# Nanobody variants against the sulfurtransferase subunit TusB

The target is sulfurtransferase complex subunit TusB from a Candidatus Bathyarchaeota archaeon: MLIILSKSPFVGDYASIFDMALRAVQKGEKVGVLHIHDSCTALTSDEYSKKLVDAGLNVYALKADCEARGLLKKIKKEVKIVDYQDWVKLVMDEYDRIVSWT

The starting binder is a nanobody, numbered sequentially along its chain: QVQLQESGGGLVQAGGSLRLSCAASGRVASIFIMGWYRQAPGKERELVATINDDGNTYYADSVRGRFTIARDNAKNTVYLQMNSLNPEDTAVYYCNAYLSPSPTSIYDQYWGQGTQVTVSS

Backbone model:
């Protein structure tokens, strides 16, 4: 399951998304969270990024959205920065279900 | 019930062209991304081309400049124009899509049955 998160988790219903992700991981499903647009700002928080990684989630951010916000140097190394070609391969090859949270 | 139906495959001489079509039918509320895979005998499946709901496209390096993907949103159909075909393009081509049958944010993956493309030298 790949969750595409557009809005900052600090201003949205993040608890519901995180609970869904944890339940899927507990069932043995591969789960990723792709941060696009304003959600990329949350990845400058060590607490937020570590929480996702420690839960067993694959953590991604779209390079273009991070660059537009000046975030590349502030994002944790555990976060996988992906370009548009990588984004397509994540969606098509790496995951079998997409959840778009806007 | 959603189905993907491919058409347009066949036999063509090297240097020729084919146009593949894939239509999504049944209960389709939205399509996140559609595209084409191919698999030649004894080889791994390869992602060939995609088009997403924003109109952004992807092409494998092996087909860039020769293949063009296009989408008709009114018909829920994607087309793959294949020009300058060579024998290495011989494969079964599979349509693939992430789509939702309802106005939800959950997109499941669907596959077509495949269409054979054979390029003779």
């Amino acid at each position: 399951m790949l969750i595409i998160l557009s809005k900052s988790p600090f201003v949205g219903d993040y608890a519901s998304i995180f609970d869904m992700a944890l339940r899927a991981v507990q069932k043995g499903e591969k789960v990723g969270v792709l941060h696009i647009h304003d959600s990329c700002t949350a990845l400058t928080s060590d607490e937020y990024s570590k929480k996702l990684v420690d839960a067993g989630l694959n953590v991604y951010a779209l390079k273009a959205d991070c660059e537009a916000r000046g975030l590349l140097k502030k994002i944790k190394k555990e976060v996988k920065i992906v370009d548009y070609q990588d984004w397509v391969k994540l969606v098509m090859d790496e995951y079998d279900r997409i959840v778009s949270w806007t | 019930q959603v189905q993907l139906q491919e058409s347009g495959g066949g036999l063509v001489q090297a240097g020729g062209s084919l146009r593949l079509s894939c239509a999504a039918s049944g209960r389709v509320a939205s399509i996140f991304i559609m595209g084409w895979y191919r698999q030649a005998p004894g080889k791994e499946r390869e992602l060939v081309a995609t088009i997403n709901d924003d109109g952004n496209t992807y092409y494998a390096d092996s087909v860039r400049g020769r293949f063009t993907i296009a989408r008709d949103n009114a018909k829920n159909t994607v087309y793959l124009q294949m020009n300058s075909l060579n024998p290495e393009d011989t494969a079964v081509y599979y349509c693939n899509a992430y789509l939702s049958p309802s106005p939800t944010s959950i997109y499941d993956q669907y596959w077509g049955q495949g269409t054979q493309v054979t390029v003779s030298s």

Every structure and binding effect described here is a computational prediction, not a measurement.

1. The first variant changes the binder's glutamine 109 to lysine in CDR3, where the glutamine only grazes the target's Met92 and Asp96. Think of this mutation as a large downgrade to predicted binding. No reliable pose emerges, so there are no contacts to explain the loss. The starting design remains the template, the best design so far and the basis for the next variant.

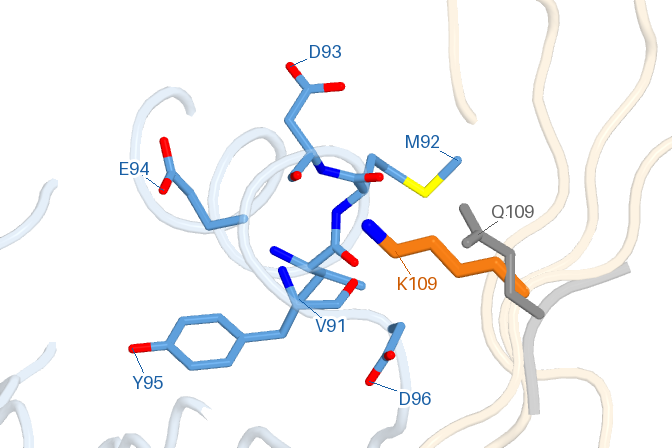
Glutamine 109 to lysine, laid onto the template's pose near target Met92 and Asp96, with the old side chain gray, the new one orange and target residues blue. The close-ups each come from a single predicted structure, whose polar contacts are dashed; the description keeps to bonds found in a majority of the models.

2. Two CDR2 mutations come together: threonine 50 to isoleucine and asparagine 56 to aspartate. Thr50 rests on the target's helical Val88 and Met92, and Asn56 on its Tyr84. Predicted affinity for this variant goes down, and the template stays. Ile50 keeps the same partners, but Asp56 hardly reaches Tyr84. The binder's Tyr58 picks up that ring, while its Phe32 loses target Trp87 and Val91. Looser hydrophobic packing may be the cost, though neither mutation can be singled out.

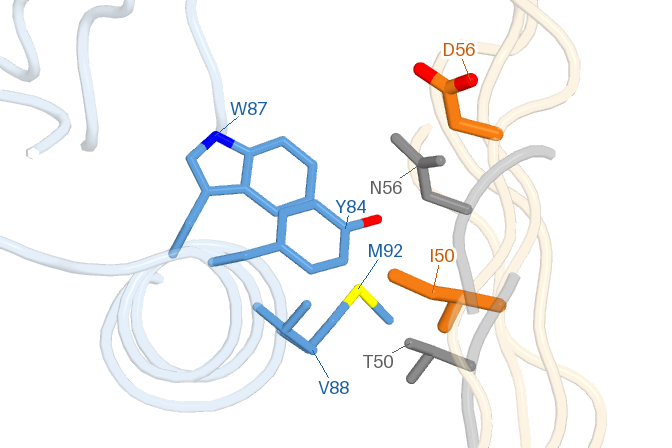
Threonine 50 to isoleucine and asparagine 56 to aspartate, with target Tyr84, Val88 and Met92.

3. In CDR3, tyrosine 107 goes to threonine and glutamine 109 to asparagine. Tyr107 lies against the target's strand residue Ile98 and pairs with it backbone to backbone, while Gln109 skims target Met92 and Asp96. Compared with the template, modelled binding is much weaker, and both mutations are dropped. The variant has no dependable pose. Threonine may cover Ile98 too poorly, but its effect cannot be separated from that of Asn109.

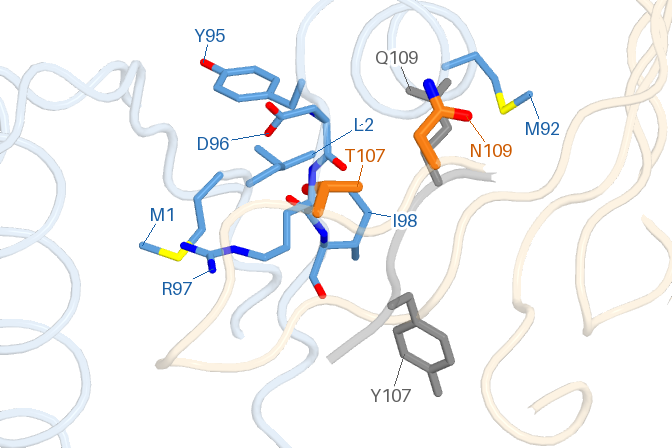
Tyrosine 107 to threonine and glutamine 109 to asparagine, laid onto the template's pose near target Met92, Asp96 and Ile98.

4. This variant changes asparagine 56 to arginine and tyrosine 58 to tryptophan in CDR2. Asn56 contacts the target's Tyr84, and Tyr58 lies along its helix at Gln85, Val88 and Lys89. The pair counts as an upgrade to predicted binding and enters the template. Arg56 stays on Tyr84, Trp58 keeps the helix contacts and adds a hydrogen bond to Gln85, and the binder's Asn52 now meets target Trp87. A broad indole with its own hydrogen-bond donor plausibly suits this partly polar surface, although arginine may contribute too.

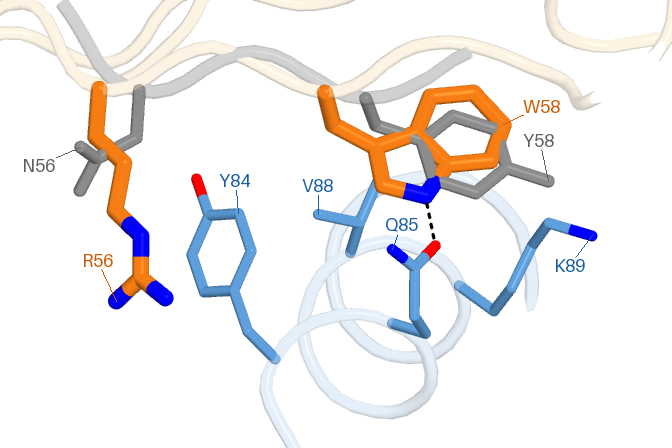
Asparagine 56 to arginine and tyrosine 58 to tryptophan, with target Tyr84, Gln85, Val88 and Lys89.

5. The mutations are asparagine 52 to phenylalanine in CDR2 and tyrosine 107 to leucine in CDR3. Asn52 hydrogen-bonds to the target's Tyr84 and touches its Trp87, while Tyr107 pairs with its Ile98. Predicted affinity falls steeply, so the template is kept. Leu107 preserves the Ile98 contacts, and Phe52 sits against Trp87 and Val88 without the Tyr84 bond. The binder's Asp54 and Arg56 now bond to target His37, but its Phe32 leaves Ile98 and its Tyr37 loses a bond to the Met92 backbone. Such scattered changes suggest that the nanobody has shifted to a poorer fit.

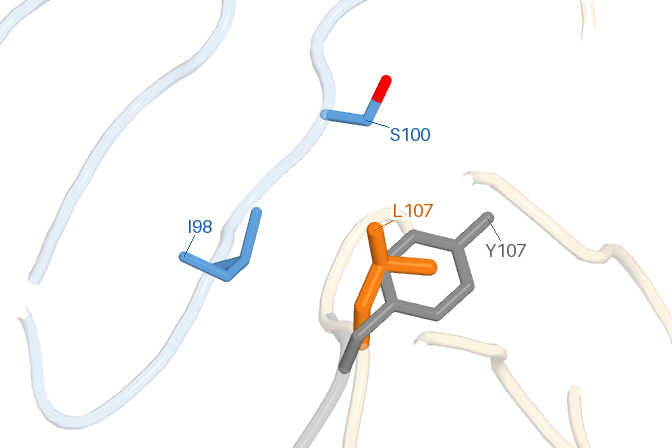
Tyrosine 107 to leucine, with target Ile98 and Ser100.

6. Asparagine 52 goes to glutamate and arginine 56 to threonine. Both original residues contact the target's Tyr84, and Asn52 also touches its Trp87. Against the template, this variant is far weaker in the prediction and is set aside. With no trustworthy pose, the cause is uncertain. Threonine may be too short to replace arginine against the Tyr84 ring.

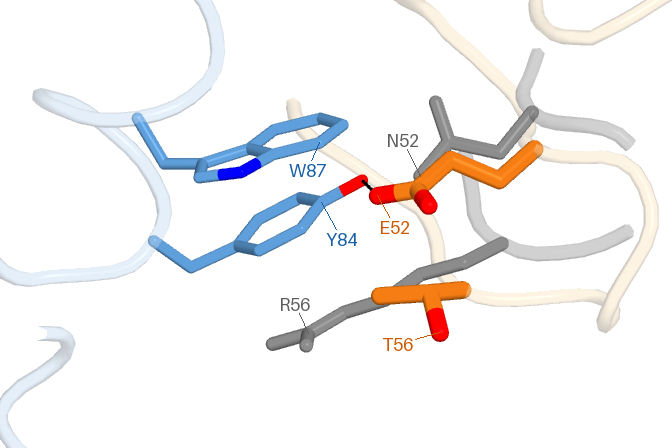
Asparagine 52 to glutamate and arginine 56 to threonine, with target Tyr84 and Trp87.

7. In CDR3, serine 105 goes to alanine and tyrosine 107 to aspartate. The original residues pair through their backbones with the target's Ser100 and Ile98, respectively, and Ser105 also bonds to that backbone through its side chain. Think of this as a severe downgrade to expected binding, leaving the template unchanged. The model finds no convincing pose. A charge beside hydrophobic Ile98 is a plausible liability, though the alanine is not tested separately.

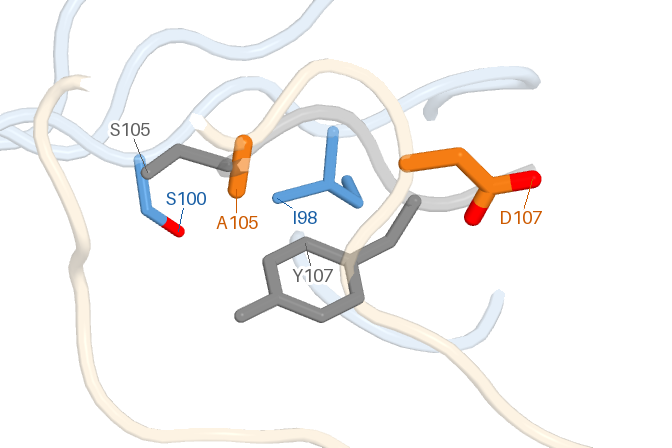
Serine 105 to alanine and tyrosine 107 to aspartate, with target Ile98 and Ser100.

8. Glutamine 109 to lysine returns, now on the template carrying Arg56 and Trp58. The glutamine still only brushes the target's Met92 and Asp96. Predicted affinity goes up, and this variant becomes the template. Lys109 hydrogen-bonds to the backbones of target Met92 and Tyr95, lies against Asp96 and pairs with its main chain. The lysine's amino group probably suits the carbonyls exposed where the target's helix ends. The contacts do not explain the opposite result in variant 1, but the mutation's value evidently depends on the rest of the binder.

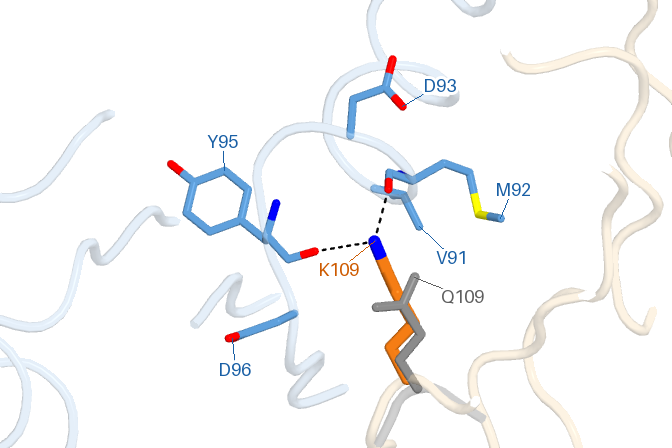
Glutamine 109 to lysine, with target Met92, Tyr95 and Asp96.

9. This variant changes phenylalanine 32 to aspartate in CDR1 and aspartate 108 to glutamate in CDR3. Phe32 nestles against the target's Ile4, Trp87 and Ile98, and Asp108 forms a salt bridge with its Arg97. Modelled binding is weaker than the template's, and neither mutation is kept. Asp32 retains only a faint contact with Ile98, and Glu108 touches Arg97 without the salt bridge. Uncovering the hydrophobic patch and losing the ion pair could each contribute.

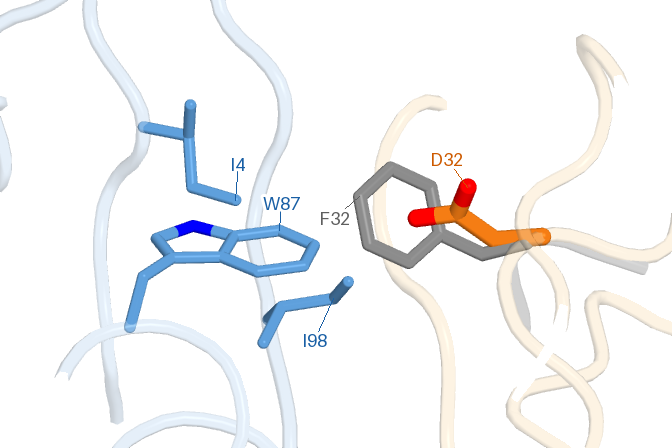
Phenylalanine 32 to aspartate, with target Ile4, Trp87 and Ile98.

10. Two CDR3 positions change: leucine 99 to isoleucine and serine 105 to isoleucine. Leu99 has no lasting contact with the target, while Ser105 touches and hydrogen-bonds to target Ser100. Regard the pair as an upgrade to predicted binding, carried forward in the template. Ile105 gives up the serine's side-chain bond but keeps the backbone pairing and reaches target Val99 and Trp101. This added hydrophobic packing is the likely benefit. Ile99 makes no steady contact, though an indirect effect on the loop is possible.

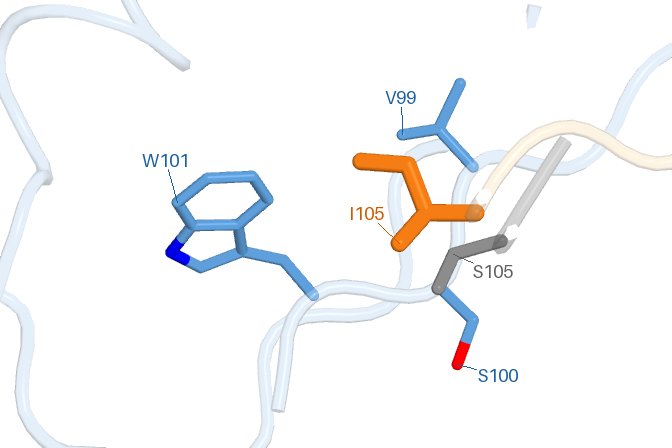
Serine 105 to isoleucine, with target Val99, Ser100 and Trp101.

11. Asparagine 52 to glutamate is combined with serine 102 to glycine in CDR3. Asn52 bonds to the target's Tyr84 and touches its Trp87, whereas Ser102 has no regular partner on the target. Predicted affinity stays about the same, and the template stands. Glu52 keeps the hydrogen bond but loses Trp87, and Gly102 makes no steady contact. The preserved bond may be why little changes.

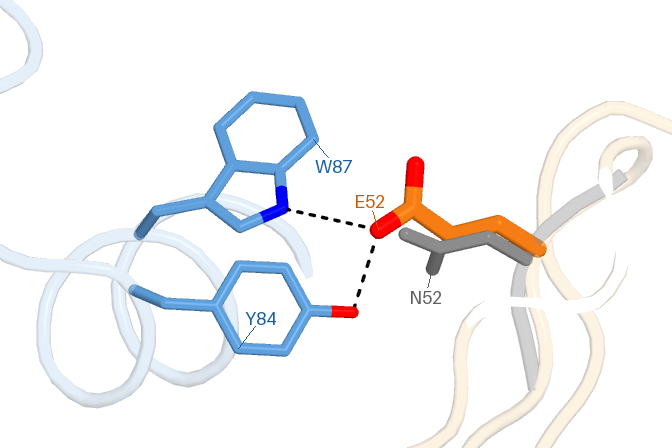
Asparagine 52 to glutamate in the variant with Gly102, beside target Tyr84 and Trp87.

12. Asparagine 52 to glutamate now comes alone, replacing the residue that meets the target's Tyr84 and Trp87. Set against the template, it is roughly equivalent in predicted binding and is not adopted. Glutamate again holds only the Tyr84 bond, so the Trp87 contact seems dispensable here. This points toward Thr56, or the combination, as the trouble in variant 6, although that template was different.

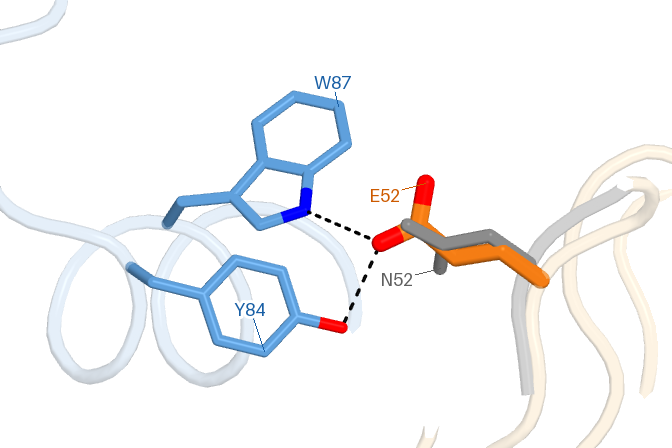
Asparagine 52 to glutamate alone, with target Tyr84 and Trp87.

13. Tyrosine 98 goes to histidine in CDR3. The tyrosine hydrogen-bonds to the backbones of the target's Val91 and Tyr95 and lies among its Val91, Met92, Asp96, Arg97 and Ile98. Think of this as a neutral mutation for computed binding, with the template retaining tyrosine. His98 keeps the Val91 bond and the packing on Val91, Met92 and Ile98. The binder's Asp108 salt bridge and Trp58 hydrogen bond disappear, but its Phe32 and Ile33 close in on target Val91. A smaller polar ring apparently suffices, perhaps because these neighbors compensate.

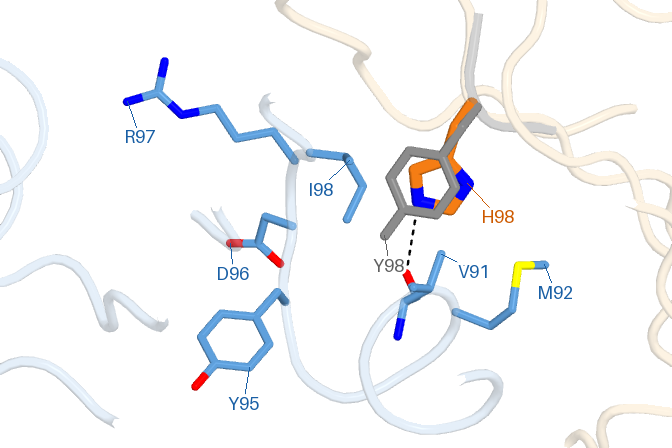
Tyrosine 98 to histidine, with target Val91, Met92, Tyr95 and Ile98.

14. Valine 28 to isoleucine in CDR1 accompanies asparagine 52 to glutamate. Val28 makes no consistent target contact, and Asn52 engages the target's Tyr84 and Trp87. Predicted affinity holds about level, so the template does not change. Ile28 likewise finds no steady partner, and Glu52 this time keeps both the Tyr84 bond and the Trp87 contact. The nearly unaltered interface fits the result.

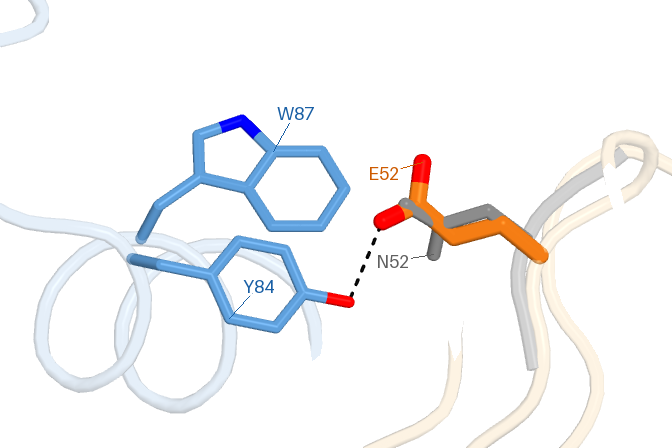
Asparagine 52 to glutamate in the variant with Ile28, beside target Tyr84 and Trp87.

15. The mutations are tryptophan 58 to asparagine and tyrosine 98 to glutamate. Trp58 covers the target's Tyr84, Gln85, Val88 and Lys89, and Tyr98 spans its surface from Val91 to Ile98. Relative to the template, expected binding is far weaker, and the variant is discarded. Asn58 reaches only Tyr84 and Val88, while Glu98 loses the backbone hydrogen bonds and scarcely meets Val91, Met92 and Ile98. Removing both rings probably strips away too much packing, and the new charge may be ill suited to nonpolar neighbors.

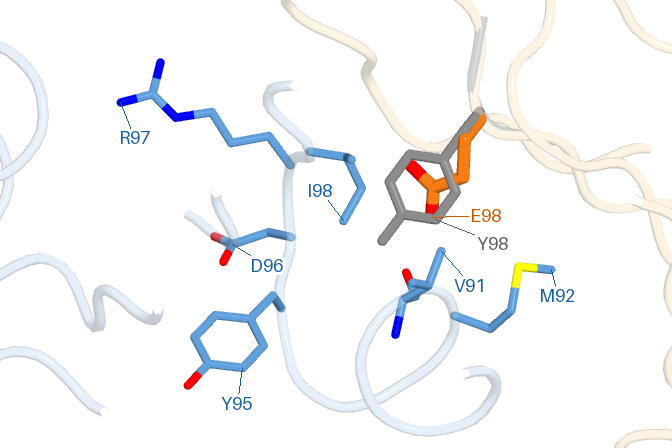
Tyrosine 98 to glutamate, with target Val91, Met92, Tyr95 and Ile98.

16. Threonine 50 goes to arginine, and lysine 109 to arginine. Thr50 touches the target's Met92, and Lys109 bonds to the backbones of its Met92, Tyr95 and Asp96. This amounts to a large downgrade in predicted binding, and the template stays. Arg109 keeps those bonds and adds one to the Val91 backbone and a salt bridge with Asp96, while Arg50 reaches target Tyr84 and Trp87. However, the binder's Phe32 and Ile33 both lose Trp87, and its Tyr37 loses a bond to target Asp93. Bulky Arg50 may crowd CDR1 off the hydrophobic patch, though neither mutation is isolated.

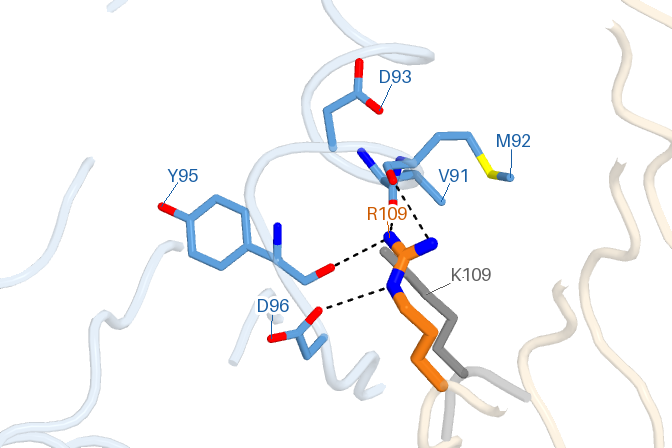
Lysine 109 to arginine, with target Val91, Met92, Tyr95 and Asp96.

The best design overall is variant 10, which carries Arg56, Trp58, Ile99, Ile105 and Lys109. It has a confidently modelled interface and is predicted to bind far better than the starting nanobody.

Its sequence is: QVQLQESGGGLVQAGGSLRLSCAASGRVASIFIMGWYRQAPGKERELVATINDDGRTWYADSVRGRFTIARDNAKNTVYLQMNSLNPEDTAVYYCNAYISPSPTIIYDKYWGQGTQVTVSS

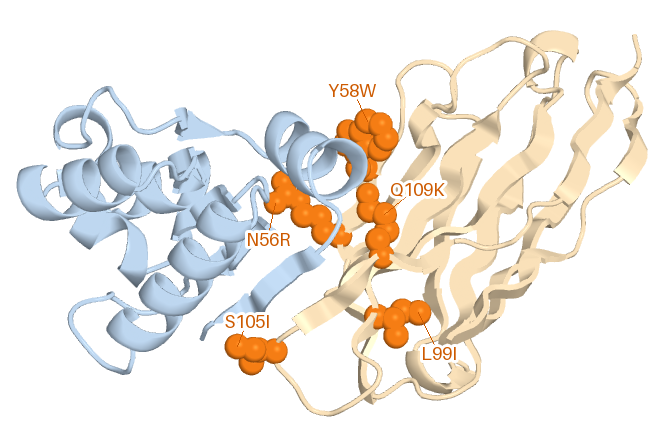
The whole final complex, with the target pale blue, the binder pale orange and the side chains that differ from the start as orange spheres.

The predictions favor a binder that covers both TusB's helix and the strand beyond it. Along the helix, they favor Arg56 with Trp58 over target Tyr84 to Lys89, and a hydrogen-bonding asparagine or glutamate at binder position 52. Binder Phe32 covers the hydrophobic patch of target Ile4, Trp87 and Ile98, while binder Ile33, Tyr37, Leu47 and Thr50 surround target Met92. Where the helix ends, the models prefer a polar ring, tyrosine or histidine, at binder position 98, and lysine at 109 provided Arg56 and Trp58 are present. Along the strand, they favor backbone pairing through binder Tyr107 and Ile105, with the isoleucine against target Val99 and Trp101.

The predictions disfavor variants that put acidic residues at binder positions 32, 98 or 107, shorten or acidify position 56, enlarge position 50 or replace Tyr107. These cautions all come from paired mutations, so individual blame is uncertain. New polar contacts do not appear to make up for disturbed hydrophobic packing.